# Reading a nanobody interface on a GntR-type domain

An arginine sits at the end of a target helix, where all three binding loops of a nanobody meet it. The target is an HTH gntR-type domain-containing protein from Actinomycetes. Nothing here is measured in a lab: both the structures and the effects of changes are computed.

Target sequence: MGEIDLDGPEPLFEQVAAAITRRIAAGTYQVGRRIPAVRAIADEFGVSQSTAEAAVRLLRERGLTRATHGRGTFVIAKPEEPAADA

Starting nanobody: QLQLQESGPGLVKPSETLSLTCTVSGGSVSRRFYYWGWIRQPPGKGLEWIGHILGGGIPTYNPSLENRVTISVDTSKNQFSLKLSSVTAADTAVYYCARKSFFANPGSADSYDYRGQGTLVTVSS

Predicted structure:
Amino acid sequence: MGEIDLDGPEPLFEQVAAAITRRIAAGTYQVGRRIPAVRAIADEFGVSQSTAEAAVRLLRERGLTRATHGRGTFVIAKPEEPAADA
Amino acid sequence: QLQLQESGPGLVKPSETLSLTCTVSGGSVSRRFYYWGWIRQPPGKGLEWIGHILGGGIPTYNPSLENRVTISVDTSKNQFSLKLSSVTAADTAVYYCARKSFFANPGSADSYDYRGQGTLVTVSS
């Protein structure tokens, strides 16, 4: 199974955001560095630009990235790993 | 240990609203990297995703159900809930509440790291 399930019921923008978040967690996109531009994200995942935009917006809402005018979208934090609560 | 428990009526009349609550213990519905969701399994059929809510966010629903579904969170009780309106016999199923990591792969069994026991809801006159 690839990173995206185009035939499944889960929203594509959530799936794209999850894939990018896994890359941030793995260090593929490091804190302080850019993620790909929206067009590149759309091309890579085979989704519309509006879907890629929604994914990037979700990453910002979760505090993982910040848009910088004219400079792209930068990683500002790694996701917290799930931990079992006692 | 994180635990999820479904509660609500097991029998609902056609055209009425199915209402279920999931009580979460050993964790918080407010954690921002988890989805809290509802899935169901009609008799003899596969699992169907109903919808989920990201902690601190807004709900997302299966497009086939979105006109009839509401998912909400009560942070003071550490619960989230499902309302499904205008039910028919096709809505008879075992309903589960579940947690999913924000970055889990889509459609895999591993995407849900905790799931409730399930509760049968029968729609019958």
């Amino acid at each position: 199974m690839g990173e995206i399930d185009l035939d499944g019921p889960e929203p594509l923008f959530e799936q794209v955001a999850a894939a990018i978040t896994r890359r941030i967690a793995a260090g593929t996109y490091q804190v302080g560095r850019r993620i790909p531009a929206v067009r590149a994200i759309a091309d890579e995942f085979g989704v519309s630009q509006s879907t890629a935009e929604a994914a990037v917006r979700l990453l910002r809402e979760r505090g993982l990235t910040r848009a910088t005018h004219g400079r792209g979208t930068f990683v500002i934090a790694k996701p917290e790993e799930p931990a079992a609560d006692a | 240990q994180l635990q999820l428990q479904e509660s609500g009526p097991g029998l609902v009349k056609p055209s009425e609203t199915l209402s279920l609550t999931c009580t979460v213990s050993g964790g918080s519905v407010s954690r921002r990297f988890y989805y809290w969701g509802w899935i169901r399994q009609p008799p003899g059929k596969g699992l169907e995703w109903i919808g989920h809510i990201l902690g601190g966010g807004i709900p997302t629903y299966n497009p086939s159900l979105e006109n009839r579904v509401t998912i909400s969170v009560d942070t003071s009780k550490n619960q989230f809930s499902l309302k499904l309106s205008s039910v028919t016999a096709a809505d008879t199923a075992v309903y589960y509440c579940a947690r999913k990591s924000f970055f889990a792969n889509p459609g895999s069994a591993d995407s849900y790291d905790y799931r409730g026991q399930g509760t049968l809801v029968t729609v019958s006159s």

Numbering runs sequentially along each chain, not by an antibody scheme, which makes that arginine the target's Arg62. Each mutant is built on the working design, the best so far, and compared with it. All changes are in the binder.

## CDR3 and CDR1 across the target's helices and tail

Problem: Is the F103Y, G107R mutant predicted to bind more tightly than the starting design?

Solution: Yes, more tightly, and it becomes the working design. Like the phenylalanine, Tyr103 lies against the target's Ala18, Thr21, Arg22 and Pro79, with its backbone hydrogen-bonded to Arg22. Gly107 only grazes target Glu10, whereas Arg107 reaches the target's Gly2 and Asp5 and hydrogen-bonds to the Ile4 backbone. That reach may help, but neither change is tested alone.

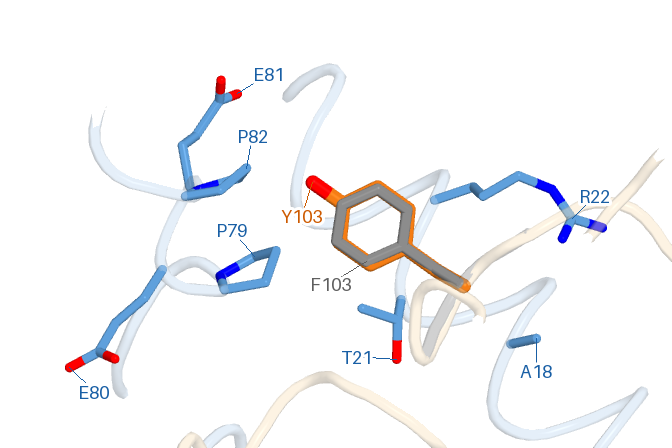
F103Y, with the old side chain in gray, the new in orange, and target residues including Ala18, Thr21, Arg22 and Pro79 in blue. The close-ups each come from a single predicted structure, whose polar contacts are dashed; the text follows the consensus of the predictions, so the two can differ.

Problem: Is R32Q with P106S harmful or helpful to the modelled complex?

Solution: Very harmful, and no reliable binding arrangement emerges. In the working design, Arg32 hydrogen-bonds to the backbone of target Glu61 and uses its own backbone to bond with target Arg62. Pro106 rests on the target's Asp5 and Gln15. Glutamine removes a positive charge near Arg62, but any relief from repulsion fails to carry the pair.

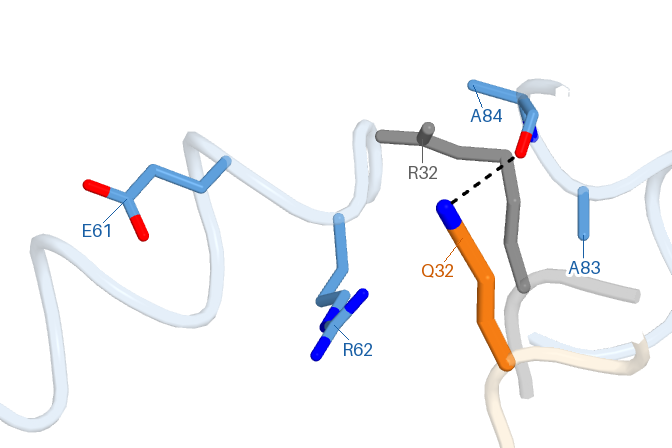
R32Q beside the target's Glu61 and Arg62.

Problem: What is the impact of Y34D on predicted binding strength?

Solution: It decreases sharply. Tyr34 lies against Pro82 in the target's tail, while the mutant cannot be placed with confidence. Aromatic rings pair well with proline, and a short, charged aspartate probably offers no comparable surface.

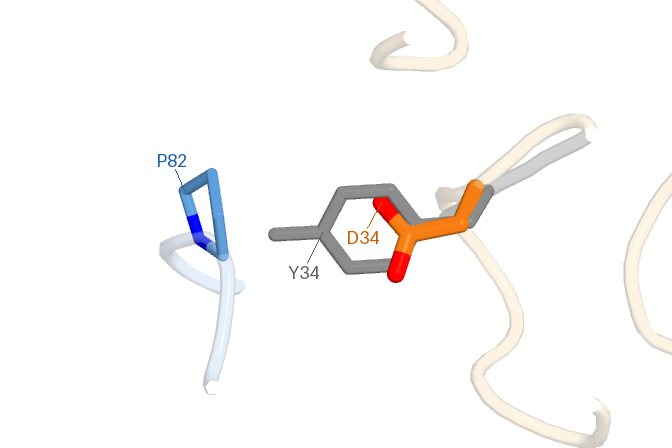
Y34D beside the target's Pro82.

Problem: Is A104V with Y112W expected to improve, impair or maintain binding?

Solution: It likely impairs binding. The backbone of Ala104 hydrogen-bonds to target Arg22; Val104 loses that bond and touches target Pro82 instead. Tyr112 brushes target Glu10, while Trp112 finds no lasting partner. Nearby, the binder's Phe102 and Asn105 lose their packing on the target's Arg62 and Arg22, respectively. CDR3 may be sitting less well, despite new contacts from CDR1.

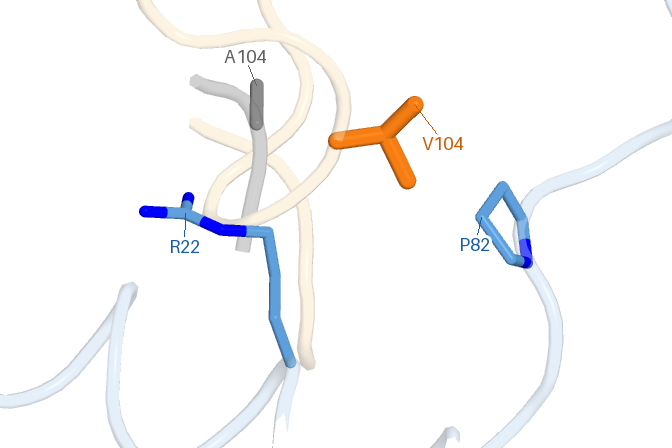
A104V with the target's Arg22 and Pro82.

## The loops around the target's Arg62 and Arg22

Problem: Is the G57E mutant a stronger or weaker predicted binder than the working design?

Solution: Far weaker. Gly57 makes only glancing contact with target Arg62, and although glutamate offers an opposite charge, the mutant has no convincing fit. The contacts do not explain this; CDR2 may need glycine's small size or backbone freedom.

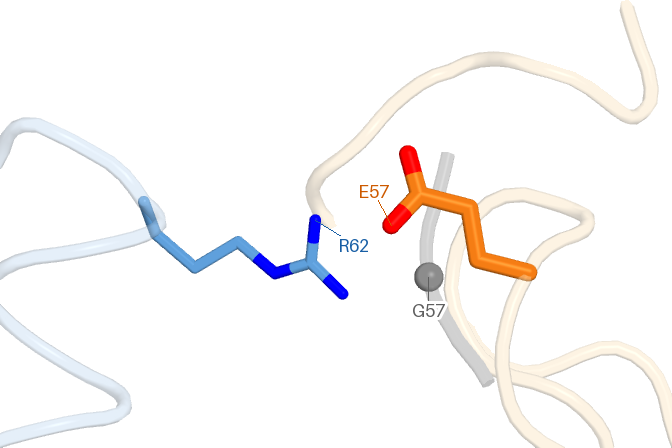
G57E near the target's Arg62.

Problem: Is the N105I, P106V mutant predicted to bind more tightly than the working design?

Solution: Yes, more tightly, and both changes are carried forward. Ile105 keeps the asparagine's contact with target Arg22. Pro106 touches the target's Asp5 and Gln15, whereas Val106 touches Glu10 and Gln15. The binder's framework residues Asn62 and Pro63 also settle against target Pro9. Branched nonpolar groups may suit the carbon stems of the target's long polar side chains, though the credit belongs to the pair.

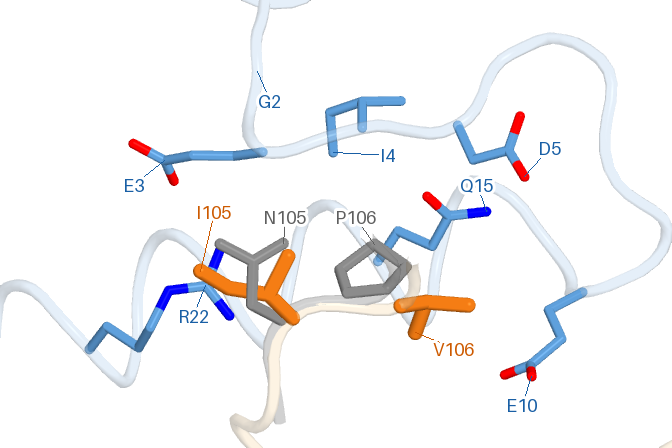
N105I and P106V with target residues including Asp5, Glu10, Gln15 and Arg22.

Problem: Is S101V harmful or helpful to the modelled complex?

Solution: Very harmful, leaving the nanobody's placement uncertain. Ser101 has no consistent target contact, so its contacts offer no explanation. Perhaps a larger side chain disturbs the shape of CDR3.

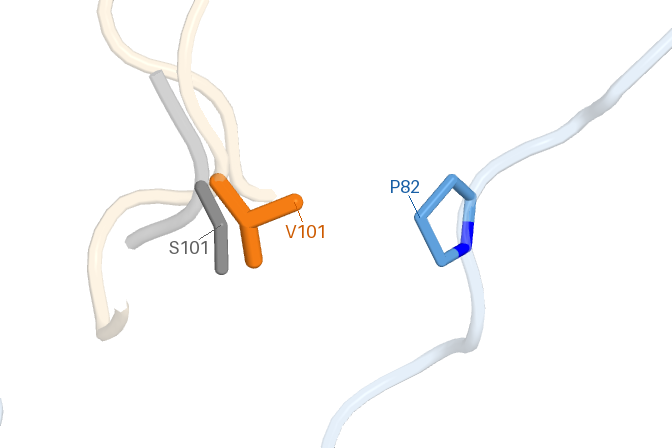
S101V near the target's Pro82.

Problem: What do F33W and A104Y together do to predicted binding strength?

Solution: It falls steeply, with no dependable model of the complex. Phe33 nestles among the target's Arg62, Leu64, Pro79 and Glu80, and Ala104 makes its backbone bond to target Arg22. Both replacements add bulk, so crowding at either site is plausible.

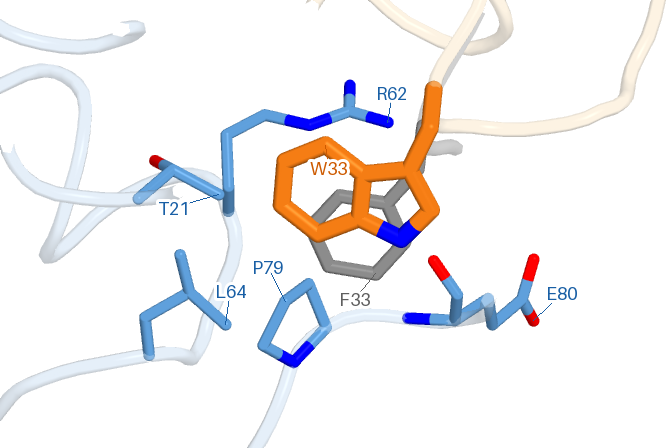
F33W among the target's Thr21, Arg62, Leu64, Pro79 and Glu80.

Problem: Is R32Q with L54Y expected to improve, impair or maintain binding?

Solution: It likely impairs binding severely, and no clear docking emerges. Arg32 bonds with the target's Glu61 and Arg62, and Leu54 leans on that same arginine. Either change could unsettle this helix-end contact.

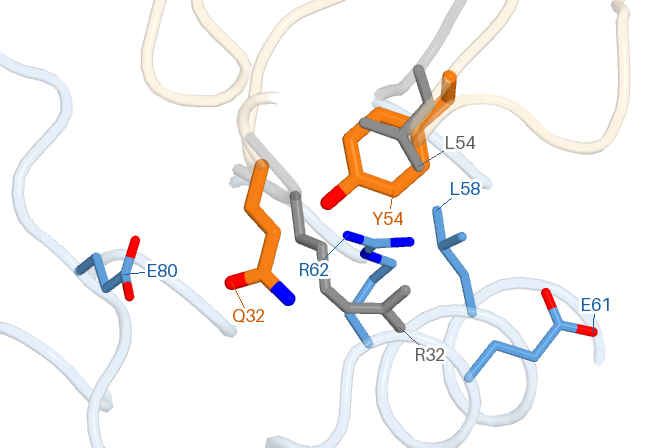
R32Q and L54Y with the target's Leu58, Glu61, Arg62 and Glu80.

## Contacts at the target's Glu14, Pro82 and Glu80

Problem: Is the T60S mutant a stronger or weaker predicted binder than the working design?

Solution: Stronger, and the change is kept. Thr60 touches the target's Pro11 and Glu14 and hydrogen-bonds to Glu14. Ser60 keeps the bond and the Pro11 contact but no longer presses against Glu14. No new contact explains the gain; losing a methyl group may let the hydroxyl sit more comfortably.

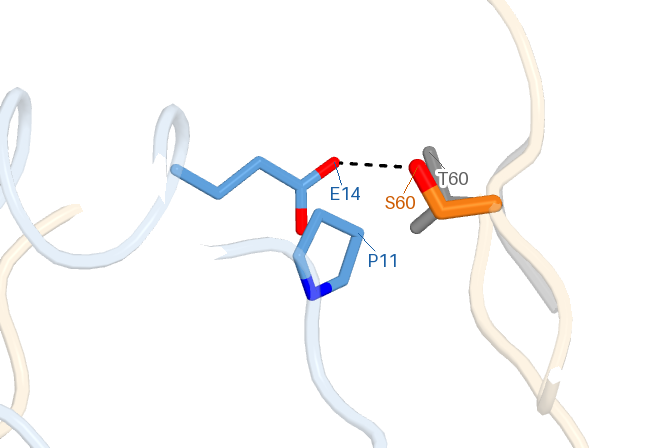
T60S with the target's Pro11 and Glu14.

Problem: Is the S101Y mutant predicted to bind more tightly than the working design?

Solution: No, much less tightly. Ser101 now skims target Pro82, and Tyr101 makes fuller contact with it, which does not account for the loss. Since valine also fares badly, this position may need to stay small.

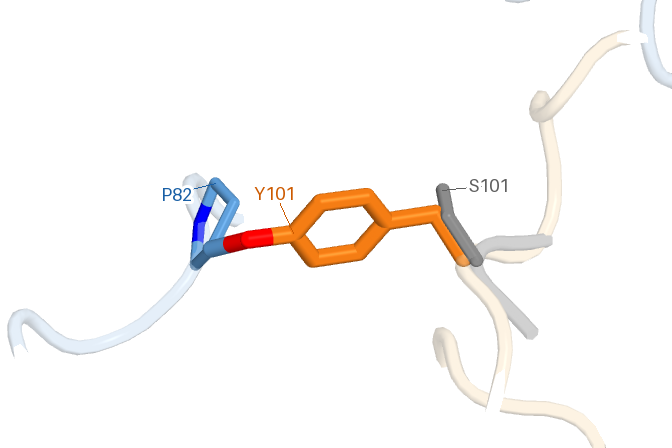
S101Y beside the target's Pro82.

Problem: Is R31K with L54I harmful or helpful to the modelled complex?

Solution: Very harmful, with no trustworthy bound arrangement. Arg31 forms a salt bridge with target Glu80, and Leu54 rests on target Arg62. Lysine preserves the charge and isoleucine the nonpolar character, so reach or shape probably matters at one or both positions.

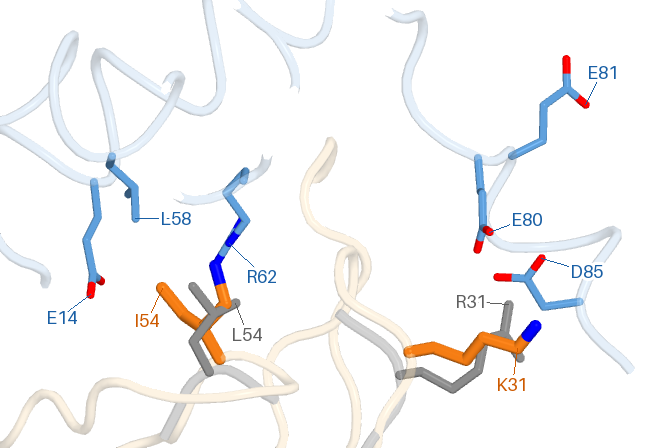
R31K and L54I with target residues including Leu58, Arg62 and Glu80.

Problem: How does R31K with G56Q affect predicted binding strength?

Solution: It decreases greatly. Lys31 loses the arginine's salt bridge to target Glu80. Gly56 lightly touches target Arg62, but Gln56 holds no stable contact, and neighbouring Gly55 loses its backbone bond to Arg62. Both loops give something up, so the blame cannot be assigned to one change.

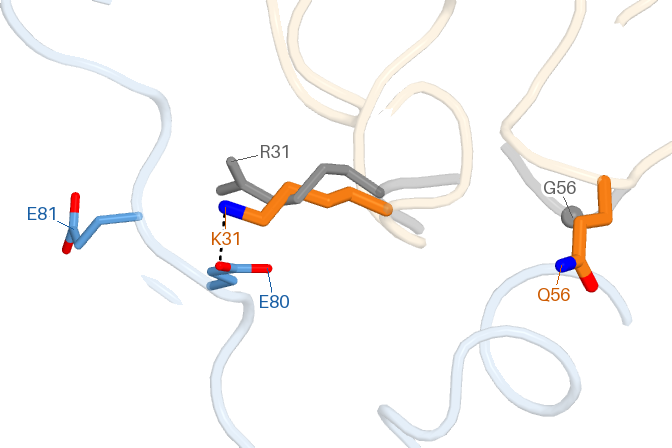
R31K and G56Q with the target's Glu80 and Glu81.

## The target's Arg62 and the length of CDR3

Problem: Is L54D expected to improve, impair or maintain binding?

Solution: It likely impairs binding badly. Asp54 trades leucine's packing on target Arg62 for a salt bridge with it. The binder's Arg32 gives up its earlier bonds to the target's Glu61 and Arg62 and bonds to the Arg62 backbone instead, while binder Tyr35 gains a bond to Arg62. These polar contacts apparently cannot replace nonpolar cover and the original network.

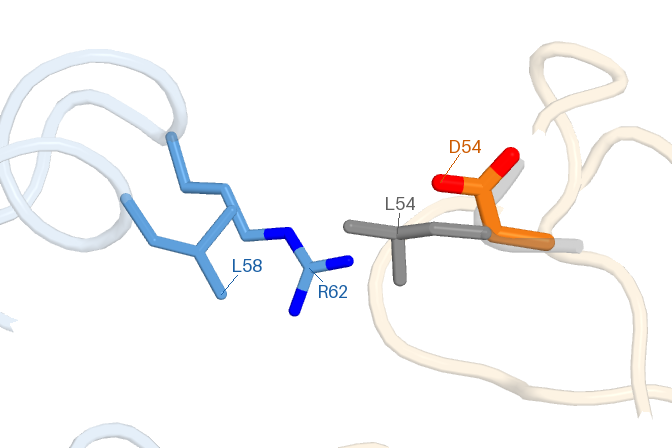
L54D with the target's Leu58 and Arg62.

Problem: Is the Y114S mutant a stronger or weaker predicted binder than the working design?

Solution: Neither; it is about on par, and the working design keeps Tyr114. Neither side chain engages the target consistently, which may be why the swap is tolerated.

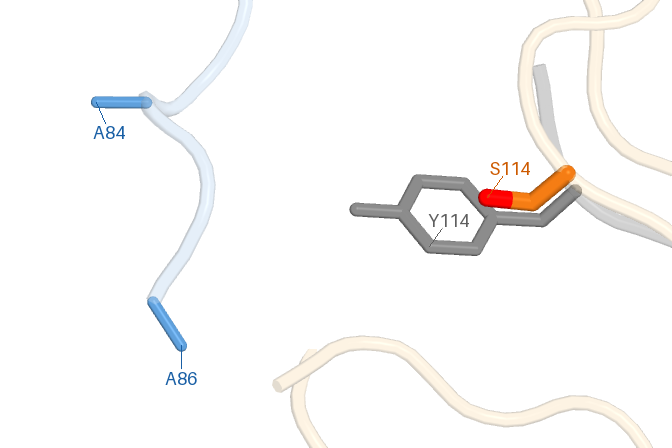
Y114S with the target's Ala84 and Ala86.

Problem: Is the R32Q, F33Y mutant predicted to bind more tightly than the working design?

Solution: No, far less tightly, and its position on the target is unresolved. Glutamine may disrupt Arg32's bonds to the target's Glu61 and Arg62, while tyrosine adds a hydroxyl to a ring lying against the target's nonpolar Leu64 and Pro79. R32Q recurs in poor mutants, but always with a partner, so it remains only a suspect.

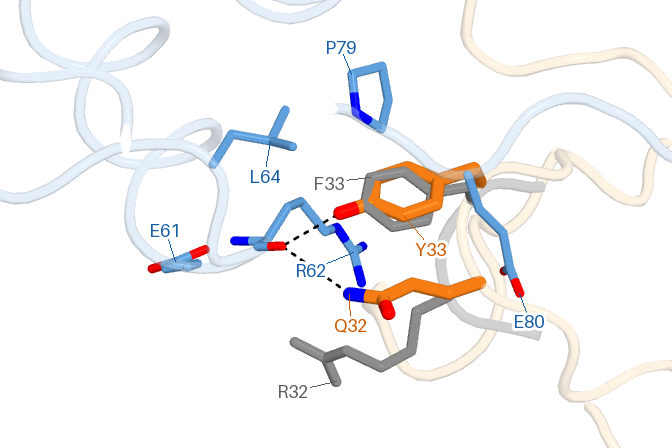
R32Q and F33Y with the target's Glu61, Arg62, Leu64, Pro79 and Glu80.

Problem: Is V106N harmful or helpful to the modelled complex?

Solution: Very harmful. Val106 sits against the target's Glu10 and Gln15, whereas the asparagine mutant yields no reliable fit. With proline workable here, and serine part of a poor pair, the position seems to prefer a nonpolar side chain.

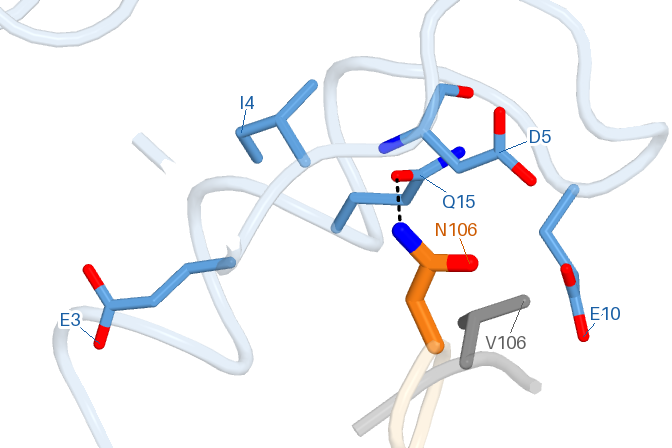
V106N with target residues including Asp5, Glu10 and Gln15.

Problem: What is the impact of R99W on predicted binding strength?

Solution: It drops sharply. Neither Arg99 nor Trp99 keeps hold of the target, but other binder residues shift. Asn62 leaves target Pro9, Val106 leaves target Gln15, and Phe102 loses target Arg62 while gaining Ala17. A bulky ring at the base of CDR3 may reposition the loop.

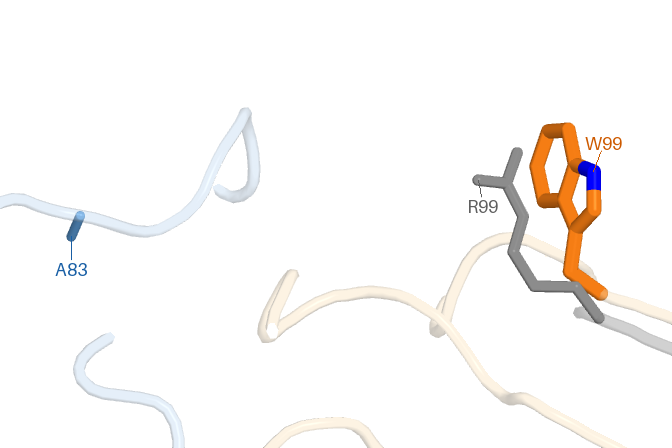
R99W with the target's Ala83.

## The whole interface

The best design carries T60S, F103Y, N105I, P106V and G107R. It is predicted to bind far better than the start, and its interface is modelled with confidence.

Final nanobody: QLQLQESGPGLVKPSETLSLTCTVSGGSVSRRFYYWGWIRQPPGKGLEWIGHILGGGIPSYNPSLENRVTISVDTSKNQFSLKLSSVTAADTAVYYCARKSFYAIVRSADSYDYRGQGTLVTVSS

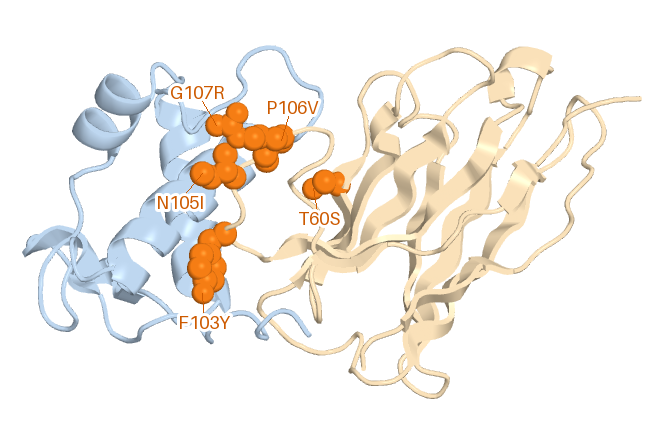
The final complex, with the target in pale blue, the binder in pale orange and side chains that differ from the start as orange spheres.

Around the target's Arg62, the predictions favor nonpolar cover from the binder's Phe33, Leu54 and Phe102, with hydrogen bonds from Arg32 and the Gly55 backbone. Along the tail, they favor an aromatic Tyr34 on target Pro82 and retain Arg31 opposite target Glu80.

Near target Arg22, the favored CDR3 has an aromatic ring at 103, a small Ala104 with its backbone bond, and nonpolar Ile105 and Val106. Arg107 accompanies them, though it has no firm contact in the final model. Target Glu14 takes hydrogen bonds from the binder's His52 and Ser60, with serine preferred to threonine. Binder Lys100 pairs with target Glu10, and framework Trp49 covers the target's Pro9 to Pro11.

The predictions argue against acidic residues at binder positions 34, 54 and 57, larger side chains at 101, asparagine at 106 and tryptophan at 99. They also suggest caution at 31, 32, 33 and 104, although the evidence there comes only from paired changes.